Nanobody variants against an elongation factor-like protein from Candidatus Acetothermia

The target is a translation elongation factor-like protein from a Candidatus Acetothermia bacterium, possibly one domain of a longer chain: MAHSEIEIGRVTDFFQRICVAAVKIHAGQALKVGDRICIRGPHTYIEQTVESLEVEHKAVTEVGGGSEVGLLVTLPQAEEEWPANIPRNGNTVHRIQEE
The binder is a nanobody, a single antibody domain of 126 residues, and it started from this sequence: DVQLVESGGGLVQAGGSLRVSCAASGRTSSILVMGWFRQAPGKEREFVAAIGAKSGRTYYADSVKGRFTISRDSAKNTVYLQMNSLKPEDTAVYYCAALTGYTHSLTFTESEFNYWGQGTQVTVSS

This is the structural model for those sequences.
């Protein structure tokens, strides 16, 4: 099954112990709980469903462009399985649509 | 704001088990991590265990790994600490704590937690 990607934002920070990436949403884009996304960087590829979004430490179901959002990142429980594959500043976030 | 209430403390013999609970109320959706600290007489409060409120990831101090298990019932906003193979050095007041702020710290320290319970005494006799 083919899919397309639209870059919707960039990672500005990662808070490892709570598994939250700060993501700045591009103007004209949005992100919502239930979206399928990937996070891409030189050493990072993470594909997941958006399960949790926060703005100013409050849960939200959708966020629009120009906003910075806390995105819960799905990582393996065992940290030794993380190596380099974690979100980093400058990584791009993409919404995935499957055809 | 967040309120935390511990329960389940008591007296137990070395080698025994005990489960303590922490119920959270108030603005519970703001909680990022729930955890347990403990303080023995004459000592500073130390980290024991934590669980990510959304991720479900668990974290343990080295001194309790393999003996203690933290778990969460998200439907009830309640965190449990199952303490097995208890030793006299586990004797302490156990405090539930909630973290609502973002932090880059790779360790959990007392100063990072925003809300605290009143504590429950656990005493392990030799």
């Amino acid at each position: 099954m083919a899919h397309s990607e639209i870059e919707i934002g960039r990672v500005t920070d990662f808070f490892q112990r709570i598994c939250v990436a700060a993501v700045k949403i591009h103007a004209g884009q949005a992100l919502k709980v239930g979206d399928r996304i990937c996070i891409r960087g030189p050493h990072t590829y993470i594909e997941q469903t958006v399960e949790s979004l926060e703005v100013e430490h409050k849960a939200v179901t959708e966020v629009g462009g120009g906003s910075e959002v806390g995105l819960l990142v799905t990582l393996p429980q065992a940290e030794e399985e993380w190596p380099a594959n974690i979100p980093r500043n400058g990584n791009t976030v993409h919404r995935i649509q499957e055809e | 704001d967040v309120q935390l209430v511990e329960s389940g403390g008591g007296l137990v013999q070395a080698g025994g088990s005990l489960r303590v609970s922490c119920a959270a109320s108030g603005r519970t959706s703001s909680i990022l991590v729930m955890g347990w600290f403990r303080q023995a007489p004459g000592k500073e409060r130390e980290f024991v265990a934590a669980i990510g409120a959304k991720s479900g990831r668990t974290y343990y101090a080295d001194s309790v790994k393999g003996r203690f298990t933290i778990s969460r019932d998200s439907a009830k906003n309640t965190v449990y600490l199952q303490m097995n193979s208890l030793k006299p050095e586990d004797t302490a007041v156990y405090y539930c704590a909630a973290l609502t702020g973002y932090t880059h710290s790779l360790t959990f320290t007392e100063s990072e937690f925003n809300y605290w319970g009143q504590g429950t005494q656990v005493t392990v006799s030799s």

Residues in both chains are numbered sequentially from the first one shown, so the nanobody numbers don't follow an antibody scheme. The structures and the verdicts alike are a prediction model's reading of the interface; nothing here was measured at the bench.

The site on the target is a mixed surface. Strand residues D13, F14, F15 and C19 run into and out of a short helical stretch, Q16, R17 and I18. Beside them lie strand residues E54 and L72 and the loop residues H57, P76, Q77 and W82. The site therefore offers greasy and aromatic patches with charges of both signs close by.

In the starting model, all three binder loops took part. From CDR1, L32 sat against the target's I18. From CDR2, K54 formed a salt bridge with E54 and lay against L72, S55 rested on C19, R57 reached the backbone of P76 and packed against W82, and Y59 hydrogen-bonded to the backbone of R17. From CDR3, Y102 covered F15, I18, V20 and H57, H104 engaged D13 and F15, L106 lay on Q16, and F108 lay on R17. Variants were built one after another, each on the working design of the moment.

The first variant carried two swaps, S29->R in CDR1 and Y102->G in CDR3. It was predicted to be strongly deleterious, and the working design stayed as it was. S29 had no steady contact with the target, whereas Y102 packed on F15, I18, V20 and H57 and hydrogen-bonded to E54. The model could not place either new residue reliably. Glycine has no side chain to replace the tyrosine ring, which probably contributed, but with two swaps made together the loss can't be assigned to one of them.

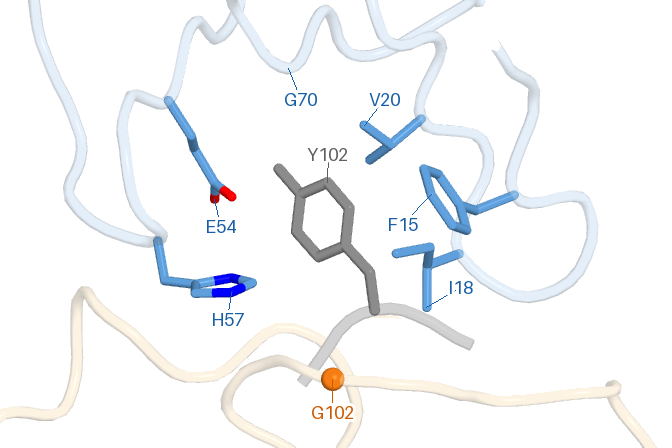
Close-up of Y102->G laid onto the earlier design's pose, with the old side chain in gray, the new one in orange and the target's F15, I18, V20, E54, H57 and G70 in blue. Dashes in these pictures mark polar contacts in a single prediction; some don't hold up in repeat predictions, and the text doesn't count them.

Next came H104->K, in CDR3. Predicted binding was greatly reduced, and the swap was dropped. H104 had packed on the target's D13 and F15 and hydrogen-bonded to D13; with lysine, the model gave no dependable placement. A positive charge near D13 looks reasonable on paper, but lysine has no aromatic ring to set against F15, and that is a likely reason for the loss.

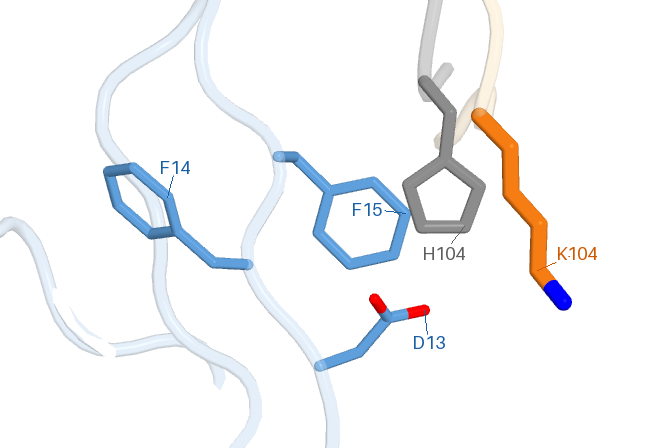
Close-up of H104->K laid onto the earlier design's pose, with the target's D13, F14 and F15.

The third variant tested L106->Y, also in CDR3. By the model it was much less likely to bind, so L106 was kept. The leucine side chain lay on the target's Q16, while the residue's backbone hydrogen-bonded to R17. No trustworthy position emerged for the tyrosine. It is a good deal larger than leucine, and its bulk may not fit where this part of the loop meets the target.

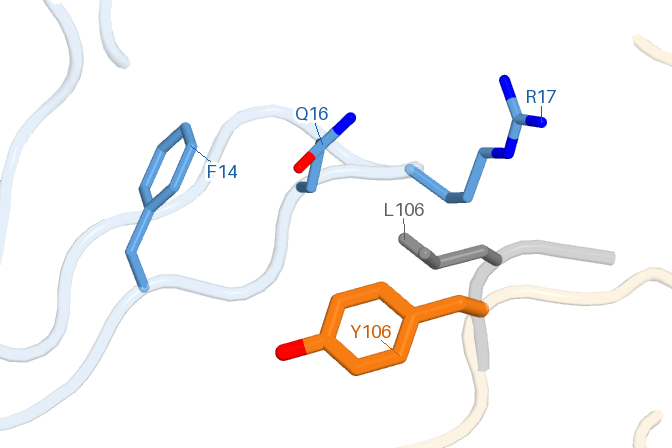
Close-up of L106->Y laid onto the earlier design's pose, with the target's F14, Q16 and R17.

The same position was then taken the other way, with L106->S. This too was predicted to be strongly deleterious, and the working design did not change. The contacts at stake were the same, leucine on Q16 and the backbone bond to R17, and again the model could not settle the new residue. Serine is small and polar, so it offers little of leucine's greasy surface. Taken with the tyrosine variant, this suggests that a mid-sized hydrophobic side chain suits the spot.

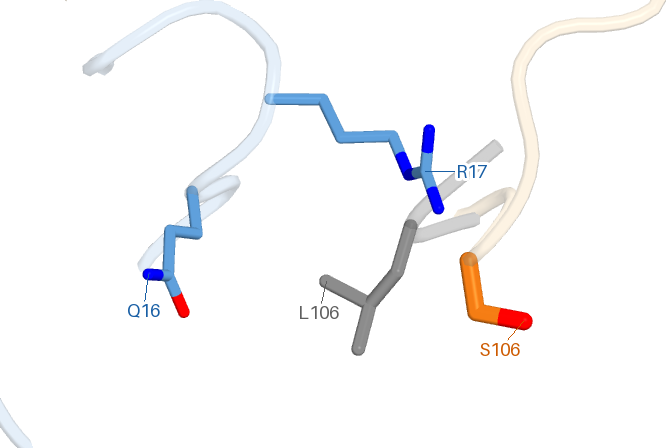
Close-up of L106->S, with the target's Q16 and R17.

S29->Y followed, a single swap in CDR1. Predicted binding fell sharply, and S29 stayed. The serine had made no steady contact with the target, so no lost interaction accounts for the drop, and the tyrosine was not placed with any certainty. The contacts leave this result unexplained; a large aromatic side chain may simply be hard to accommodate here.

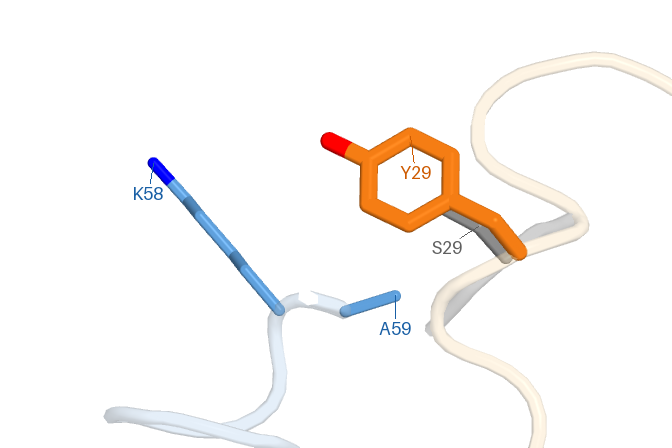
Close-up of S29->Y laid onto the earlier design's pose, with the target's K58 and A59.

The sixth variant returned to CDR3 with Y102->R. The model judged it much less likely to bind, and it was not kept. Y102 had been packed among F15, I18, V20 and H57 on the target, with a hydrogen bond to E54. Arginine could in principle pair with E54's negative charge, yet its position was left unresolved. It lacks the aromatic ring that covered this largely greasy patch, which plausibly outweighs any gain in charge.

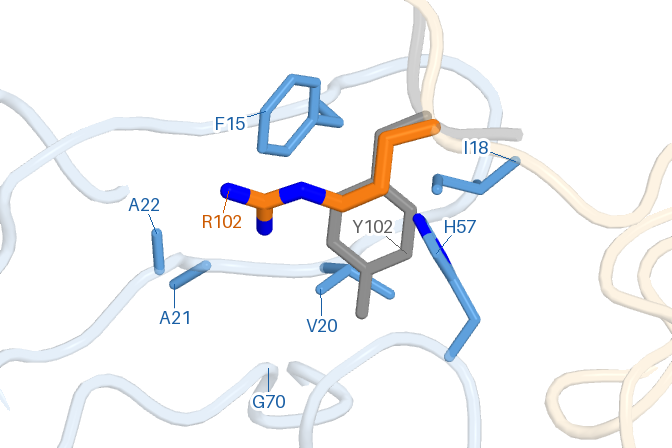
Close-up of Y102->R laid onto the earlier design's pose, with the target's F15, I18, V20, A21, A22, H57 and G70.

T103->S, one residue along, was a much smaller change. It was predicted to be beneficial, and it became part of the working design. T103 had only grazed the target's F15, and S103 made similarly light contact with F15 and R17. The larger differences were nearby: the backbones of S105 and T107 gained hydrogen bonds to R17, that of L106 lost its own, and E112 formed a salt bridge with R17. Serine is slightly smaller than threonine, which may have let the loop settle differently against R17.

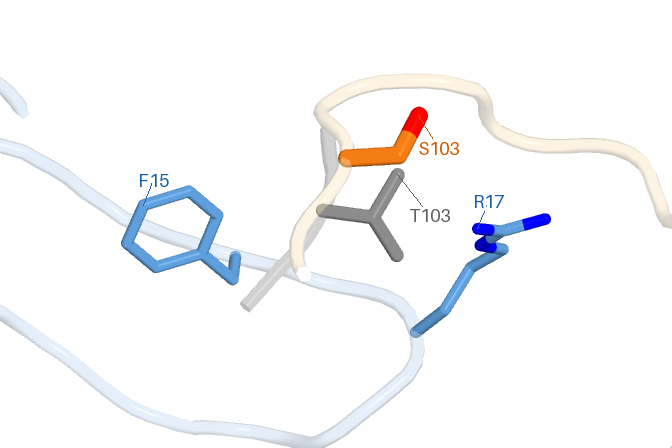
Close-up of T103->S, with the target's F15 and R17.

H104->K was then tried again, now on the design carrying S103. Predicted binding was once more greatly reduced, and H104 remained. The histidine still packed on D13 and F15 and hydrogen-bonded to D13, and lysine still had no reliable placement. The altered loop did not make lysine acceptable, which fits the idea that the aromatic ring matters here.

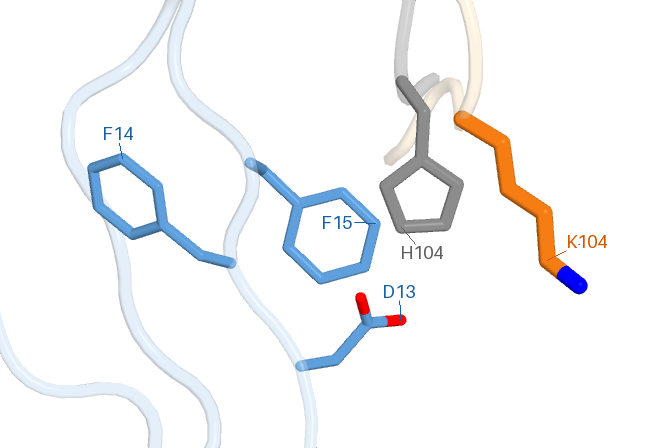
Close-up of H104->K laid onto the earlier design's pose, with the target's D13, F14 and F15.

The ninth variant paired S55->T in CDR2 with Y102->P in CDR3. It was predicted to be strongly deleterious, and neither swap was carried forward. S55 had rested on the target's C19; Y102 had packed on F15, I18 and H57, with hydrogen bonds to E54 and H57. Neither replacement was positioned with confidence. Proline has neither the aromatic ring nor the hydroxyl of tyrosine, a plausible source of trouble, but the pair doesn't show how much each swap contributed.

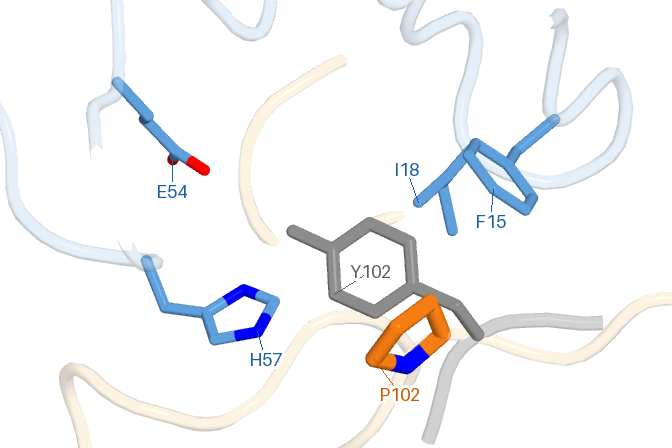
Close-up of Y102->P laid onto the earlier design's pose, with the target's F15, I18, E54 and H57.

S55->A was tested alone next. Predicted binding was essentially unchanged, and the working design kept its serine. Alanine rested on C19 just as serine had, and the binder's R57 and Y59 both picked up packing against the target's W82. The serine hydroxyl had made no listed bond to the target, so its removal probably cost little.

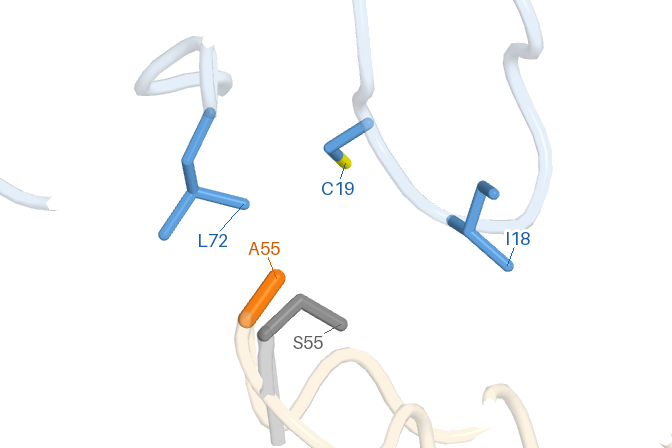
Close-up of S55->A, with the target's I18, C19 and L72.

G52->A, also in CDR2, added a single methyl group. The model rated this variant more likely to bind, and A52 joined the working design. The glycine had no steady contact with the target, while the alanine lightly touched R17 and I18. A little extra nonpolar surface beside I18 may have helped, though so slight a contact explains the gain only in part.

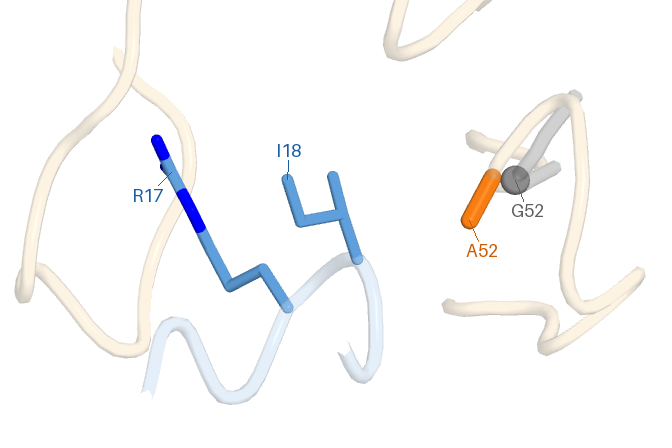
Close-up of G52->A, with the target's R17 and I18.

The next variant was E112->D, near the end of CDR3. It was predicted to be strongly deleterious and was set aside. E112 had been holding a salt bridge with the target's R17. Aspartate carries the same charge on a shorter side chain, but the model could not place it securely; the shorter reach is one possible reason.

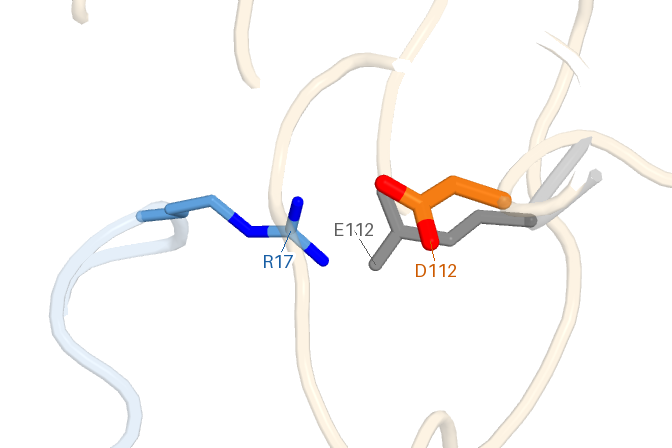
Close-up of E112->D laid onto the earlier design's pose, with the target's R17.

V33->W put a large aromatic residue into CDR1. Predicted binding was greatly diminished, and V33 was retained. The valine had only brushed the target's I18, and the tryptophan found no settled position. Its much greater bulk was probably too much for a spot where the smaller side chain made only light contact.

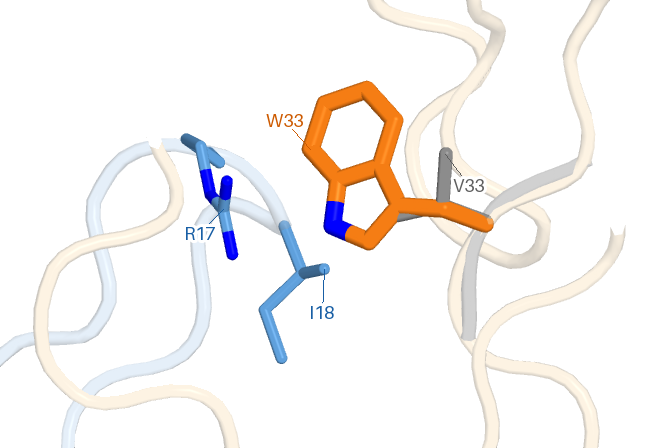
Close-up of V33->W laid onto the earlier design's pose, with the target's R17 and I18.

Two swaps already seen separately, S55->A and E112->D, were then combined. Together they were predicted to boost binding, and both entered the working design. A55 kept its place on C19, and D112 this time formed a salt bridge with R17, as E112 had. Aspartate can evidently preserve the charge pairing in this model, but the listed contacts don't show why it did so only alongside A55. The gain belongs to the pair, since neither swap had produced it alone.

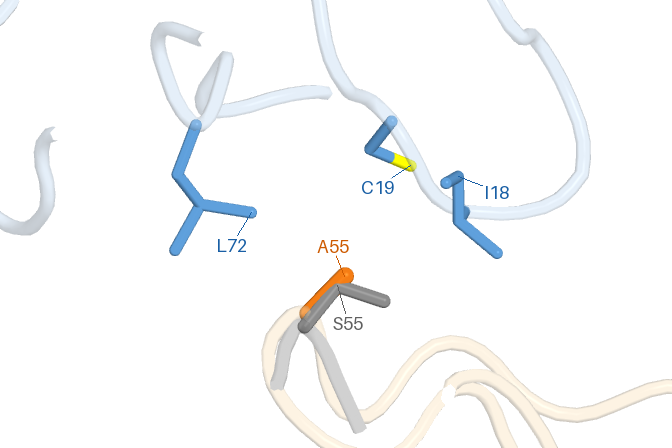
Close-up of S55->A, with the target's I18, C19 and L72.

Y102->W kept an aromatic residue at the centre of CDR3. Even so, the variant was much less likely to bind, by the model, and Y102 stayed. The tyrosine packed on F15, I18 and H57 and hydrogen-bonded to H57; the tryptophan could not be placed dependably. Tryptophan is bulkier and lacks tyrosine's hydroxyl, so an aromatic ring alone does not seem to be enough here.

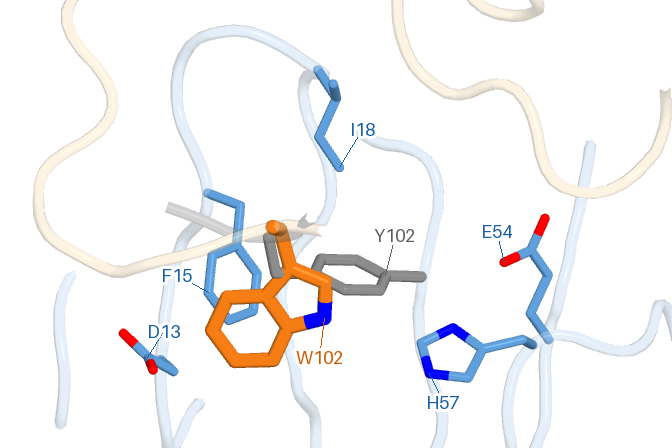
Close-up of Y102->W laid onto the earlier design's pose, with the target's D13, F15, I18, E54 and H57.

H104->T offered a small polar side chain in place of the histidine. It was predicted to be strongly deleterious, and the working design was left alone. H104's packing on D13 and F15 and its hydrogen bond to D13 were again at stake, and the threonine had no clear placement. Like lysine, threonine has no aromatic ring to lay against F15, so the same explanation covers both.

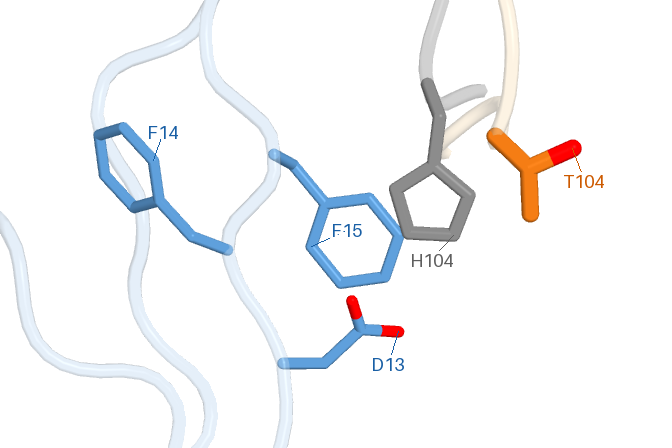
Close-up of H104->T laid onto the earlier design's pose, with the target's D13, F14 and F15.

Y59->F, in CDR2, removed only a hydroxyl group. The effect was predicted to be neutral, and Y59 was kept. Tyrosine had hydrogen-bonded to the backbone of R17 and packed on R17 and W82. Phenylalanine kept the packing on R17 but lost the bond and the contact with W82, while the binder's A52 gained packing on I18. That gain may have offset the losses.

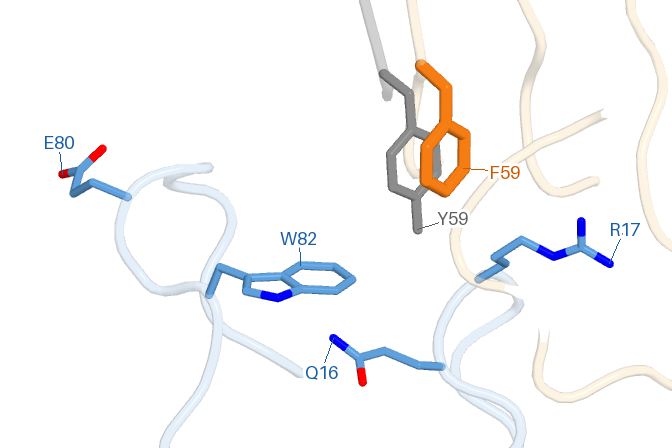
Close-up of Y59->F, with the target's Q16, R17, E80 and W82.

The best design overall was therefore the one carrying G52->A, S55->A, T103->S and E112->D. It was predicted to be far better than the start, though the model's confidence in its interface was only moderate. Its sequence is: DVQLVESGGGLVQAGGSLRVSCAASGRTSSILVMGWFRQAPGKEREFVAAIAAKAGRTYYADSVKGRFTISRDSAKNTVYLQMNSLKPEDTAVYYCAALTGYSHSLTFTESDFNYWGQGTQVTVSS

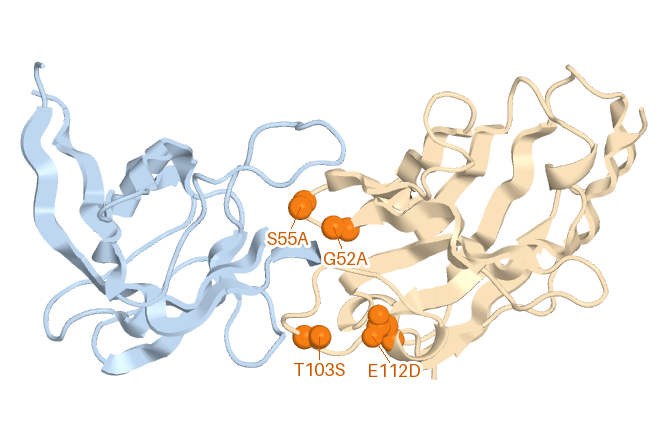
The whole final complex, with the target in pale blue, the binder in pale orange and the side chains that differ from the start shown as orange spheres.

For this target, the predictions favor a CDR3 that keeps its key side chains and sits closely against F15 through I18. Y102 appears to need both an aromatic ring and a hydroxyl at a tyrosine's size: arginine and tryptophan each scored far worse alone, and glycine and proline did so in paired variants. H104 seems to need a ring that can pack on F15 while bonding to D13, which neither lysine nor threonine supplied. L106 favors a mid-sized greasy side chain over Q16, since both tyrosine and serine were poor there.

R17 is the recurring partner. It is met by backbone bonds from S105 and T107, by packing from F108 and Y59, and by an acid at 112. Glutamate served there in one background; aspartate was favored only together with A55. In CDR2, small residues suit positions 52 and 55, and Y59 tolerated the loss of its hydroxyl. K54, paired with E54, and R57, near P76 and W82, look useful in the models but were never varied, so their importance is inferred from contacts alone.

The main things to avoid are bulk in CDR1, at least tyrosine at 29 and tryptophan at 33, and trading a well-packed CDR3 ring for charge alone. Small changes beside the main contacts, such as T103->S and G52->A, were where single swaps were predicted to help.